User: The target is a PASTA domain-containing protein: MAKTHTAQISPARGPWVLYVVLLNAPGVPWPEYEFAPGETVPTLAERSRALNALGYVFTDGTEWRWNEVTVTPGDPTSAVRLFASIEVEEASG

The starting nanobody, numbered sequentially along its chain, is: QLQLVESGGGLVQAGGSMRLSCAASRNGYIPGVGWHRQAPGKQRELVAKIVYTITYAADSVKGRFTISRDNTKNTVYLQMNSLKVEDTAVYYCAAGHPPSTGDYWGQGTQVTVSS

A model of the two together, with the target as the first chain:
């Protein structure tokens, strides 16, 4: 029961996408869920439902951790891109 | 519009090491980058990929190849150690919509491992 994975959300070419990183499954596409088009960040409930649809749940005691990168390195006027990560586990069957 | 340029390929003896570089033509952070390879007569296969800070390597190269990123240079590297003749292939870097790494492709760099 200690098998945990990382899930991330990040903006795609429009919509936000949630995916689960499968480090030990070569050749297998990472499970992914595309949210409805729009610029708003998916709510906590929407992220939870998306994870559940992929067969995963949040690991107890974890919170989403947000990070940013500048789209143009070294440019203080650059737009930033946000992404977030959380620990997840396969849901009990 | 986005162009990827691979460098660092060439001829190397088995057991040797080589580092490939993948640079983008635009100054911009690229969250998903992967290295693929294609040997003559074989299908192209994913070798390693990085999505933000999370990395993956195929079983055939795990422990020998390492993908990494230099965010200050917007460059992704593939460090290849303990090279085998079976690693001979054209190596392509690719970038894509996370979690994908296949929307944009470089032209490839030849890696030849001699016995």
């Amino acid at each position: 029961m200690a098998k945990t994975h990382t899930a991330q959300i990040s903006p795609a070419r429009g919509p936000w996408v949630l995916y689960v990183v499968l480090l030990n499954a070569p050749g297998v596409p990472w499970p992914e869920y595309e949210f409805a088009p729009g610029e708003t960040v998916p709510t906590l409930a929407e992220r939870s439902r998306a994870l559940n649809a992929l067969g995963y749940v949040f690991t107890d005691g974890t919170e989403w951790r947000w990070n940013e990168v500048t789209v143009t390195p070294g440019d203080p006027t650059s737009a930033v891109r946000l992404f977030a990560s959380i620990e997840v586990e396969e849901a009990s069957g | 519009q986005l162009q990827l340029v691979e460098s660092g390929g060439g001829l190397v003896q088995a057991g040797g090491s080589m580092r490939l570089s993948c640079a983008a033509s635009r100054n911009g952070y690229i969250p998903g980058v992967g290295w693929h390879r294609q040997a003559p007569g074989k299908q192209r296969e994913l070798v390693a990929k990085i999505v933000y800070t999370i990395t993956y390597a195929a079983d055939s190269v795990k422990g020998r190849f390492t993908i990494s990123r230099d965010n200050t240079k917007n460059t992704v590297y593939l460090q290849m150690n303990s090279l085998k003749v079976e690693d001979t292939a054209v190596y392509y870097c690719a970038a894509g919509h996370p979690p994908s790494t296949g929307d944009y492709w470089g032209q490839g760099t030849q890696v030849t491992v001699s016995s």

Model: Every structure and effect on binding described here comes from computation, not experiment.

User: Does K49I with Y52I strengthen the binder's hold on the target?

Model: No, predicted binding stays roughly where it was, so the start remains the working design. In CDR2, position 49 trades target Trp30 for Leu23. Position 52 keeps target Phe83 but exchanges Ser10 for Gln8 and Asn67. Other contacts shift too, and the gains and losses may cancel.

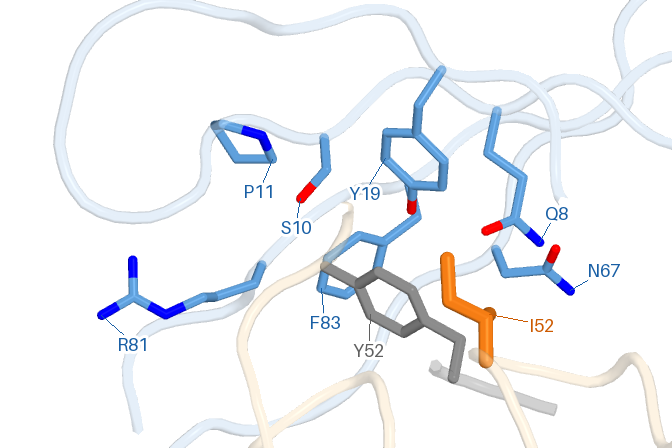
Y52I near target Gln8, Ser10, Asn67 and Phe83, with the old side chain gray, the new one orange and target residues blue. Each close-up shows one of several predicted models, with close polar atoms joined by dashes; a bond that most other predictions lack is treated as absent in the text.

User: Describe the change in predicted affinity from I54L.

Model: Predicted affinity holds steady, and the binder keeps Ile54. This CDR2 residue rests against target Thr6, Gln8 and Val21. Leucine loses Gln8, but its similar size and hydrophobicity seem to suffice.

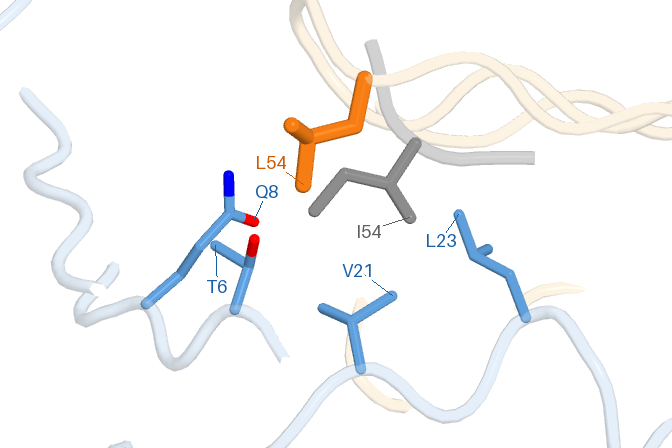
I54L beside target Thr6, Gln8 and Val21.

User: Is G28F bad news for binding?

Model: No, the prediction is good news, and Phe28 joins the working design. Gly28 in CDR1 only grazes target Val71 and Pro73. Phenylalanine settles against Val71, probably burying more hydrophobic surface, while binder Asn27 gains a hydrogen bond to the target's Pro73 backbone.

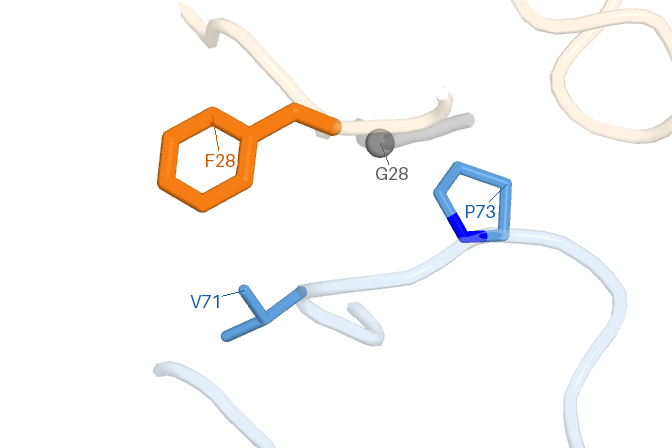
G28F beside target Val71 and Pro73.

User: If we introduce F28Y and P98E, should we expect improvement?

Model: No, expect a steep decline, so neither is kept. Beforehand, binder Phe28 touches target Val71, and Pro98 in CDR3 lies against target Tyr19. The variant cannot be placed reliably on the target, so contacts cannot explain the loss or assign it to either edit.

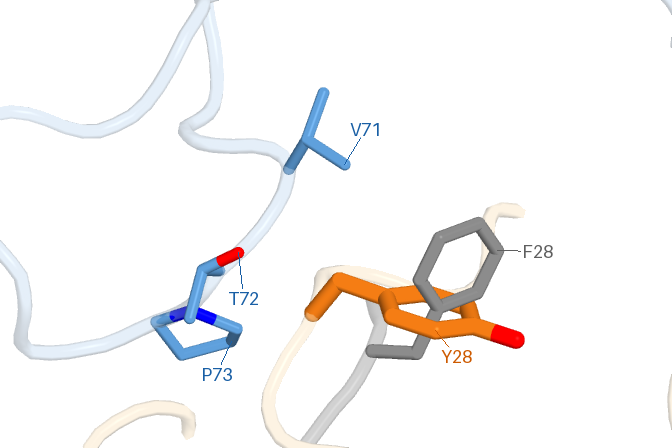
F28Y, overlaid on the earlier design's pose, near target Val71, Thr72 and Pro73.

User: Evaluate the effect of H97E with G102D on affinity.

Model: Predicted affinity increases, and both CDR3 edits carry forward. Binder His97 touches target Ala12 and Arg13; glutamate keeps Ala12 and forms a salt bridge with target Arg81. Position 102 has no stable target contact before or after. The charge pairing is a plausible cause, though neither edit is tested alone.

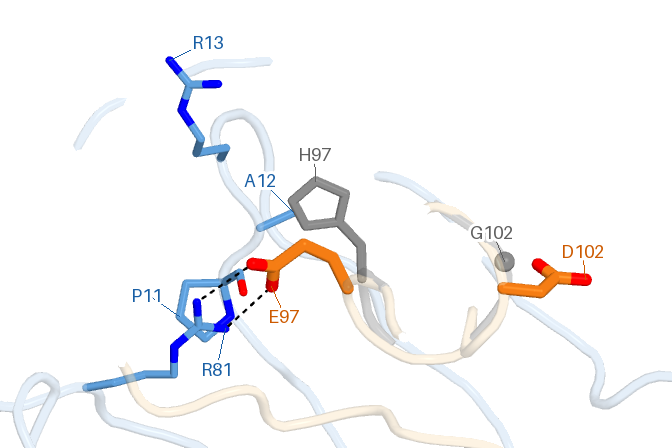
H97E and G102D with target Ala12, Arg13 and Arg81.

User: Does Y29D with E97D strengthen binding?

Model: No, predicted binding gets much weaker, and both are dropped. Tyr29 in CDR1 lies against target Val69, Val71 and Pro73, with a backbone hydrogen bond to Val71. Aspartate retains only the Val71 packing and forms salt bridges with target Arg13 and Arg81. Binder Asp97 pairs with Arg13 instead of Arg81, and binder Asn27 and Phe28 lose their contacts. New salt bridges apparently cannot replace a well-seated CDR1.

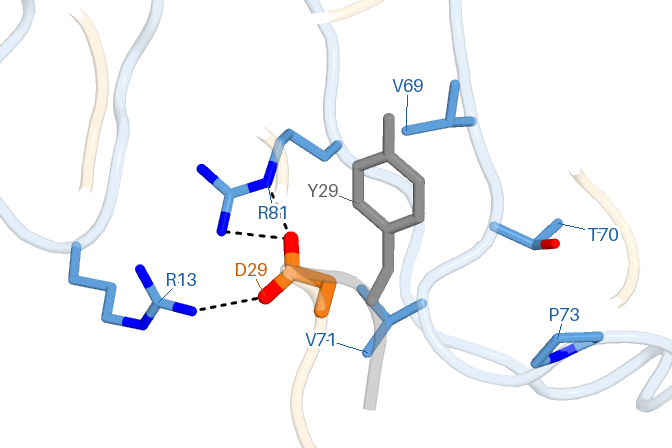
Y29D among target Arg13, Val69, Val71 and Arg81.

User: How does predicted affinity change with I54H?

Model: It falls, so Ile54 stays. Histidine hydrogen-bonds to target Thr6 and Gln8 but leaves Val21, suggesting that hydrophobic contact is worth more here than polar bonds.

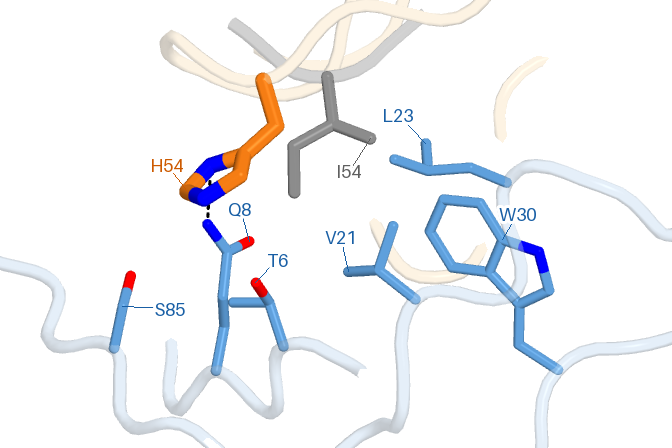
I54H near target Thr6, Gln8 and Val21.

User: Is P98V bad news for binding?

Model: Yes, the prediction is very bad news, and Pro98 stays. Valine touches target Val17 instead of Tyr19. Binder Glu97 switches its salt bridge from target Arg81 to Arg13, and binder Phe28 loses target Val71. Proline may both fit the aromatic ring and hold CDR3 in shape.

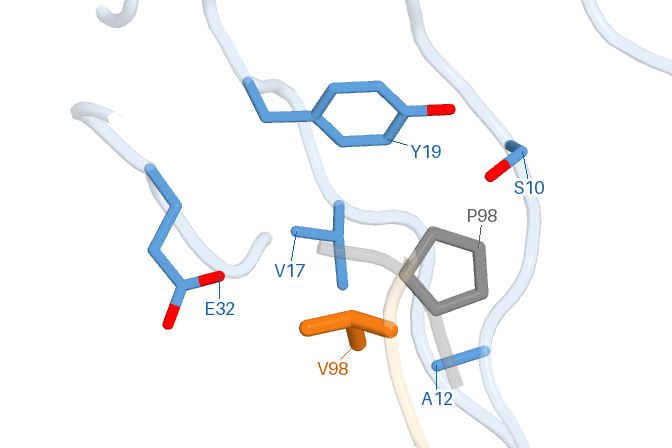
P98V near target Val17 and Tyr19.

User: Should we expect Y29W with I54H to improve the binder?

Model: No, expect a large decline; neither is kept. Binder Trp29 preserves tyrosine's contacts, while His54 bonds to target Thr6 and loses Gln8 and Val21. Binder Tyr52 also stops packing against target Arg81. The drop exceeds that of I54H alone, so tryptophan probably adds a cost that its own contacts do not explain.

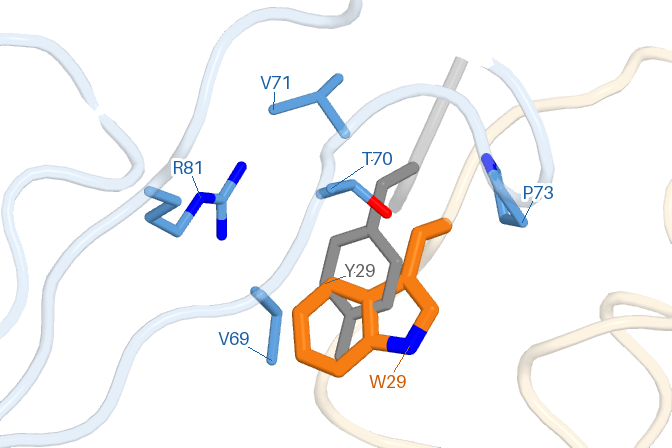
Y29W beside target Val69, Val71 and Pro73.

User: Evaluate the effect of Y52F with P98N on affinity.

Model: Computed affinity decreases, and the working design stands. Without its hydroxyl, binder position 52 loses hydrogen bonds to target Ser10 and Arg81, though the ring still meets Ser10 and Phe83. Binder Asn98 gives up target Tyr19 for a hydrogen bond to Glu32. Either edit could be responsible.

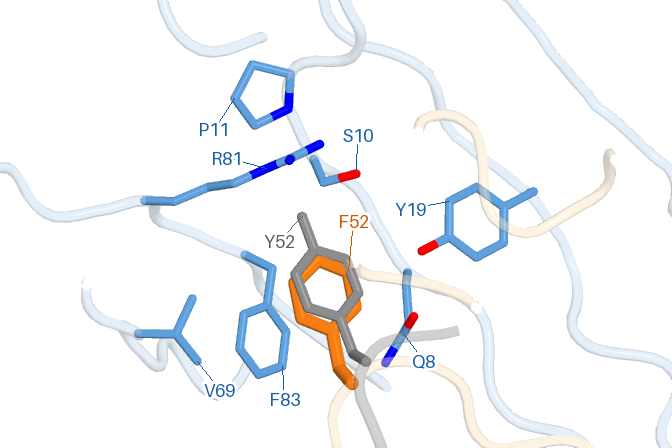
Y52F near target Ser10, Arg81 and Phe83.

User: Does P99G strengthen the binder's hold?

Model: No, modelled binding gets weaker, so Pro99 stays. This CDR3 proline nestles against target Tyr19, Trp30 and Glu32, whereas glycine merely brushes Trp30. Lost packing and a looser loop probably both contribute.

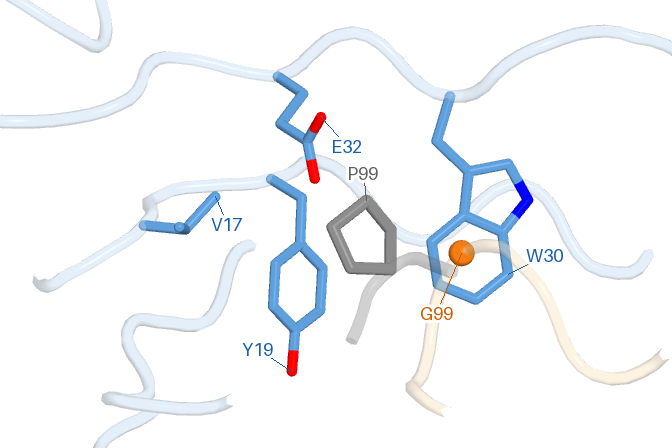
P99G beside target Tyr19, Trp30 and Glu32.

User: Describe the change in predicted affinity from I54V.

Model: Predicted affinity falls, and the edit is dropped. One carbon smaller, valine keeps target Thr6 but no longer reaches Gln8 or Val21. Since leucine loses Gln8 without a clear penalty, Val21 looks like the more important partner.

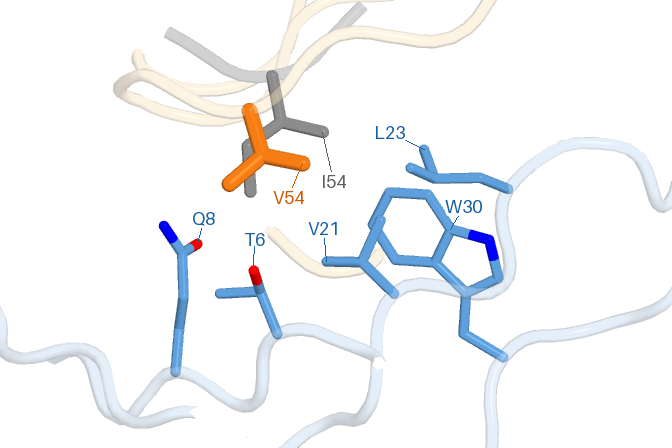
I54V near target Thr6, Gln8 and Val21.

User: Is Y29R bad news for binding?

Model: Yes, it is predicted to be, so Tyr29 stays. Arginine keeps the contacts with target Val69, Val71 and Pro73 and adds hydrogen bonds to Thr70, while binder Glu97 loses target Ala12. These contacts do not clearly explain the decline; a flexible, charged side chain may suit this hydrophobic patch less well.

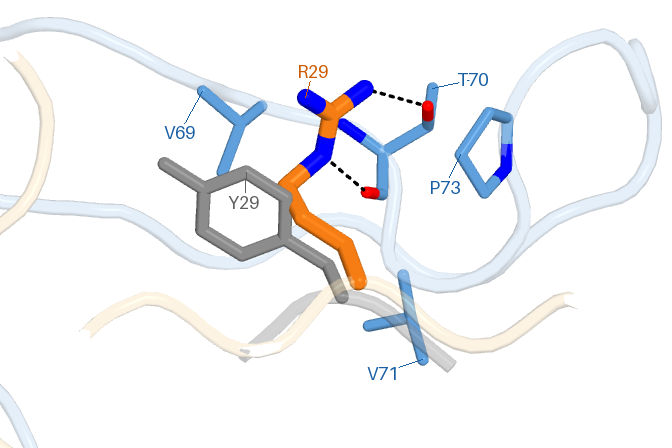
Y29R beside target Val69, Thr70, Val71 and Pro73.

User: If we introduce Y56D, should we expect improvement?

Model: Yes, a large improvement is expected, and Asp56 enters the working design. Tyr56 in CDR2 touches only target Pro26. Aspartate keeps that contact, adds target Leu23 and hydrogen-bonds to the backbone of Asn24 and Ala25. Binder framework residue Lys62 also gains a hydrogen bond to target Asn24. A short carboxylate is a good acceptor for backbone amides and probably lets this target loop sit closer.

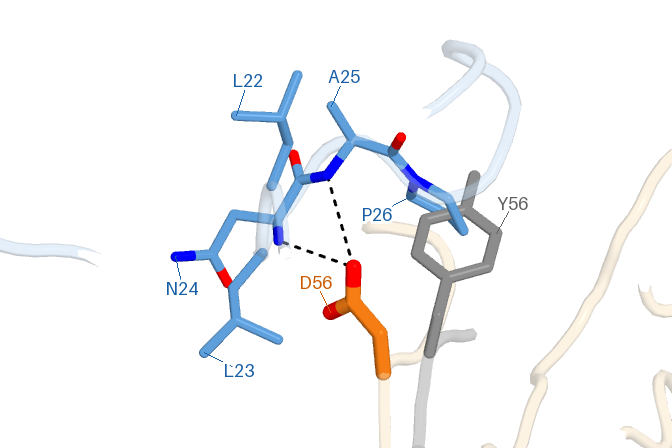
Y56D beside target Leu23, Asn24, Ala25 and Pro26.

User: Evaluate the effect of I54Y on affinity.

Model: Predicted affinity decreases, so Ile54 remains. Tyrosine keeps target Thr6 and Val21, as leucine does, but binder Asp56 and Lys62 lose their bonds to target Asn24, and binder Leu46 loses target Pro26. The bulky ring may push the neighbouring interface apart.

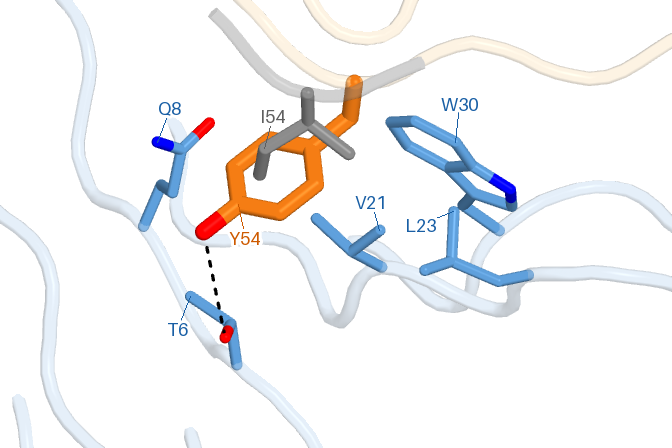
I54Y near target Thr6, Gln8, Val21 and Leu23.

User: Does A57D strengthen binding?

Model: No, predicted binding stays about the same, and Ala57 is retained. Either residue at this CDR2 position only skims target Pro26, so the added charge seems to have little to engage.

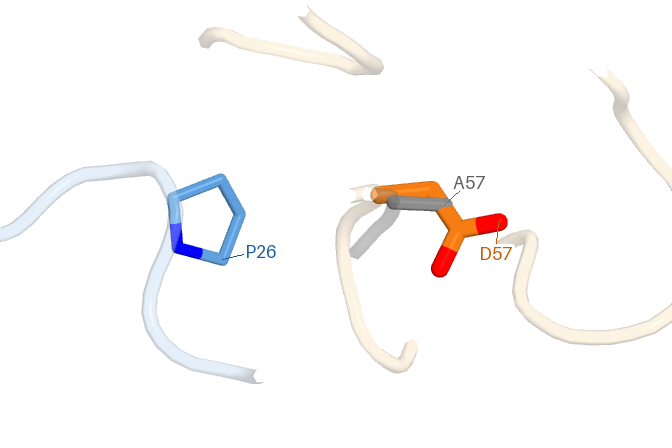
A57D near target Pro26.

User: Describe the change in predicted affinity from P98F.

Model: Predicted affinity falls sharply, and Pro98 stays. Phenylalanine keeps target Tyr19 and adds Ser10 and Ala12, but binder Tyr52 loses its hydrogen bond to target Arg81, and binder Pro99 loses target Trp30. Touching Tyr19 is apparently not enough; proline's compact, rigid shape seems to matter.

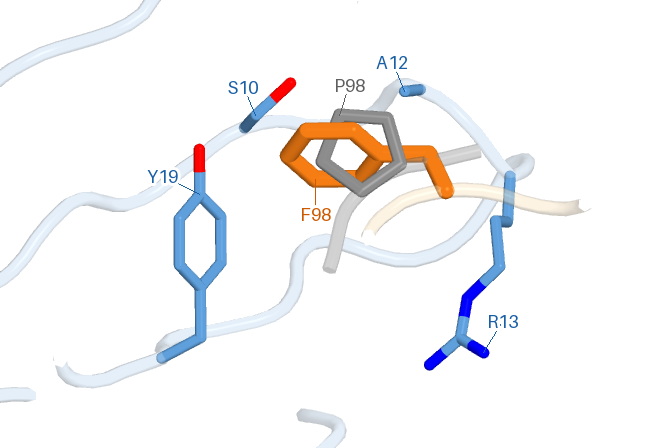
P98F among target Ser10, Ala12 and Tyr19.

User: Which design is best overall, and what does this target want from a binder?

Model: The best carries G28F, Y56D, H97E and G102D. It is predicted to bind far better than the start, with a confidently modelled interface.

Its sequence is: QLQLVESGGGLVQAGGSMRLSCAASRNFYIPGVGWHRQAPGKQRELVAKIVYTITDAADSVKGRFTISRDNTKNTVYLQMNSLKVEDTAVYYCAAGEPPSTDDYWGQGTQVTVSS

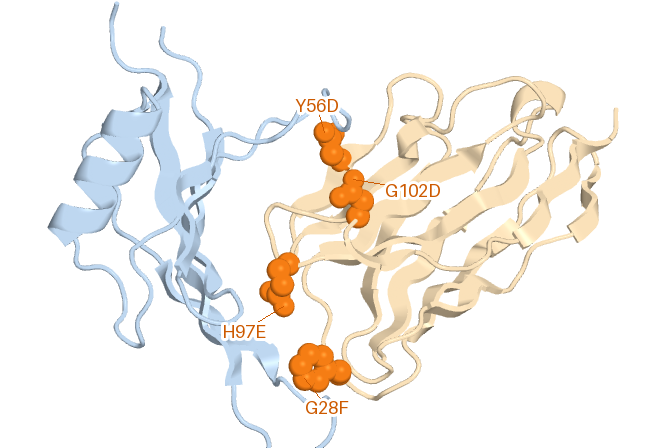
The final complex, with the target pale blue, the binder pale orange and side chains that differ from the start as orange spheres.

In CDR1, the predictions favor aromatic Phe28 and Tyr29 against the target's hydrophobic stretch around Val71. In CDR2, they favor a medium aliphatic residue, isoleucine or leucine, at 54 to reach target Val21, and especially a short hydrogen-bond acceptor, Asp56, for the backbone of target Asn24 and Ala25. In CDR3, they favor Pro98 against target Tyr19 and Pro99 against Tyr19 and Trp30. Binder Tyr52 and Glu97 offer a hydroxyl and a negative charge to target Arg81, though both are tested only in paired edits, and one pair replaces Tyr52 without clear cost.

The predictions argue against replacing either proline, putting a charge at 29, or making 54 smaller, polar or aromatic. Extra hydrogen bonds and salt bridges appear to help only when the surrounding packing survives, and even then not always.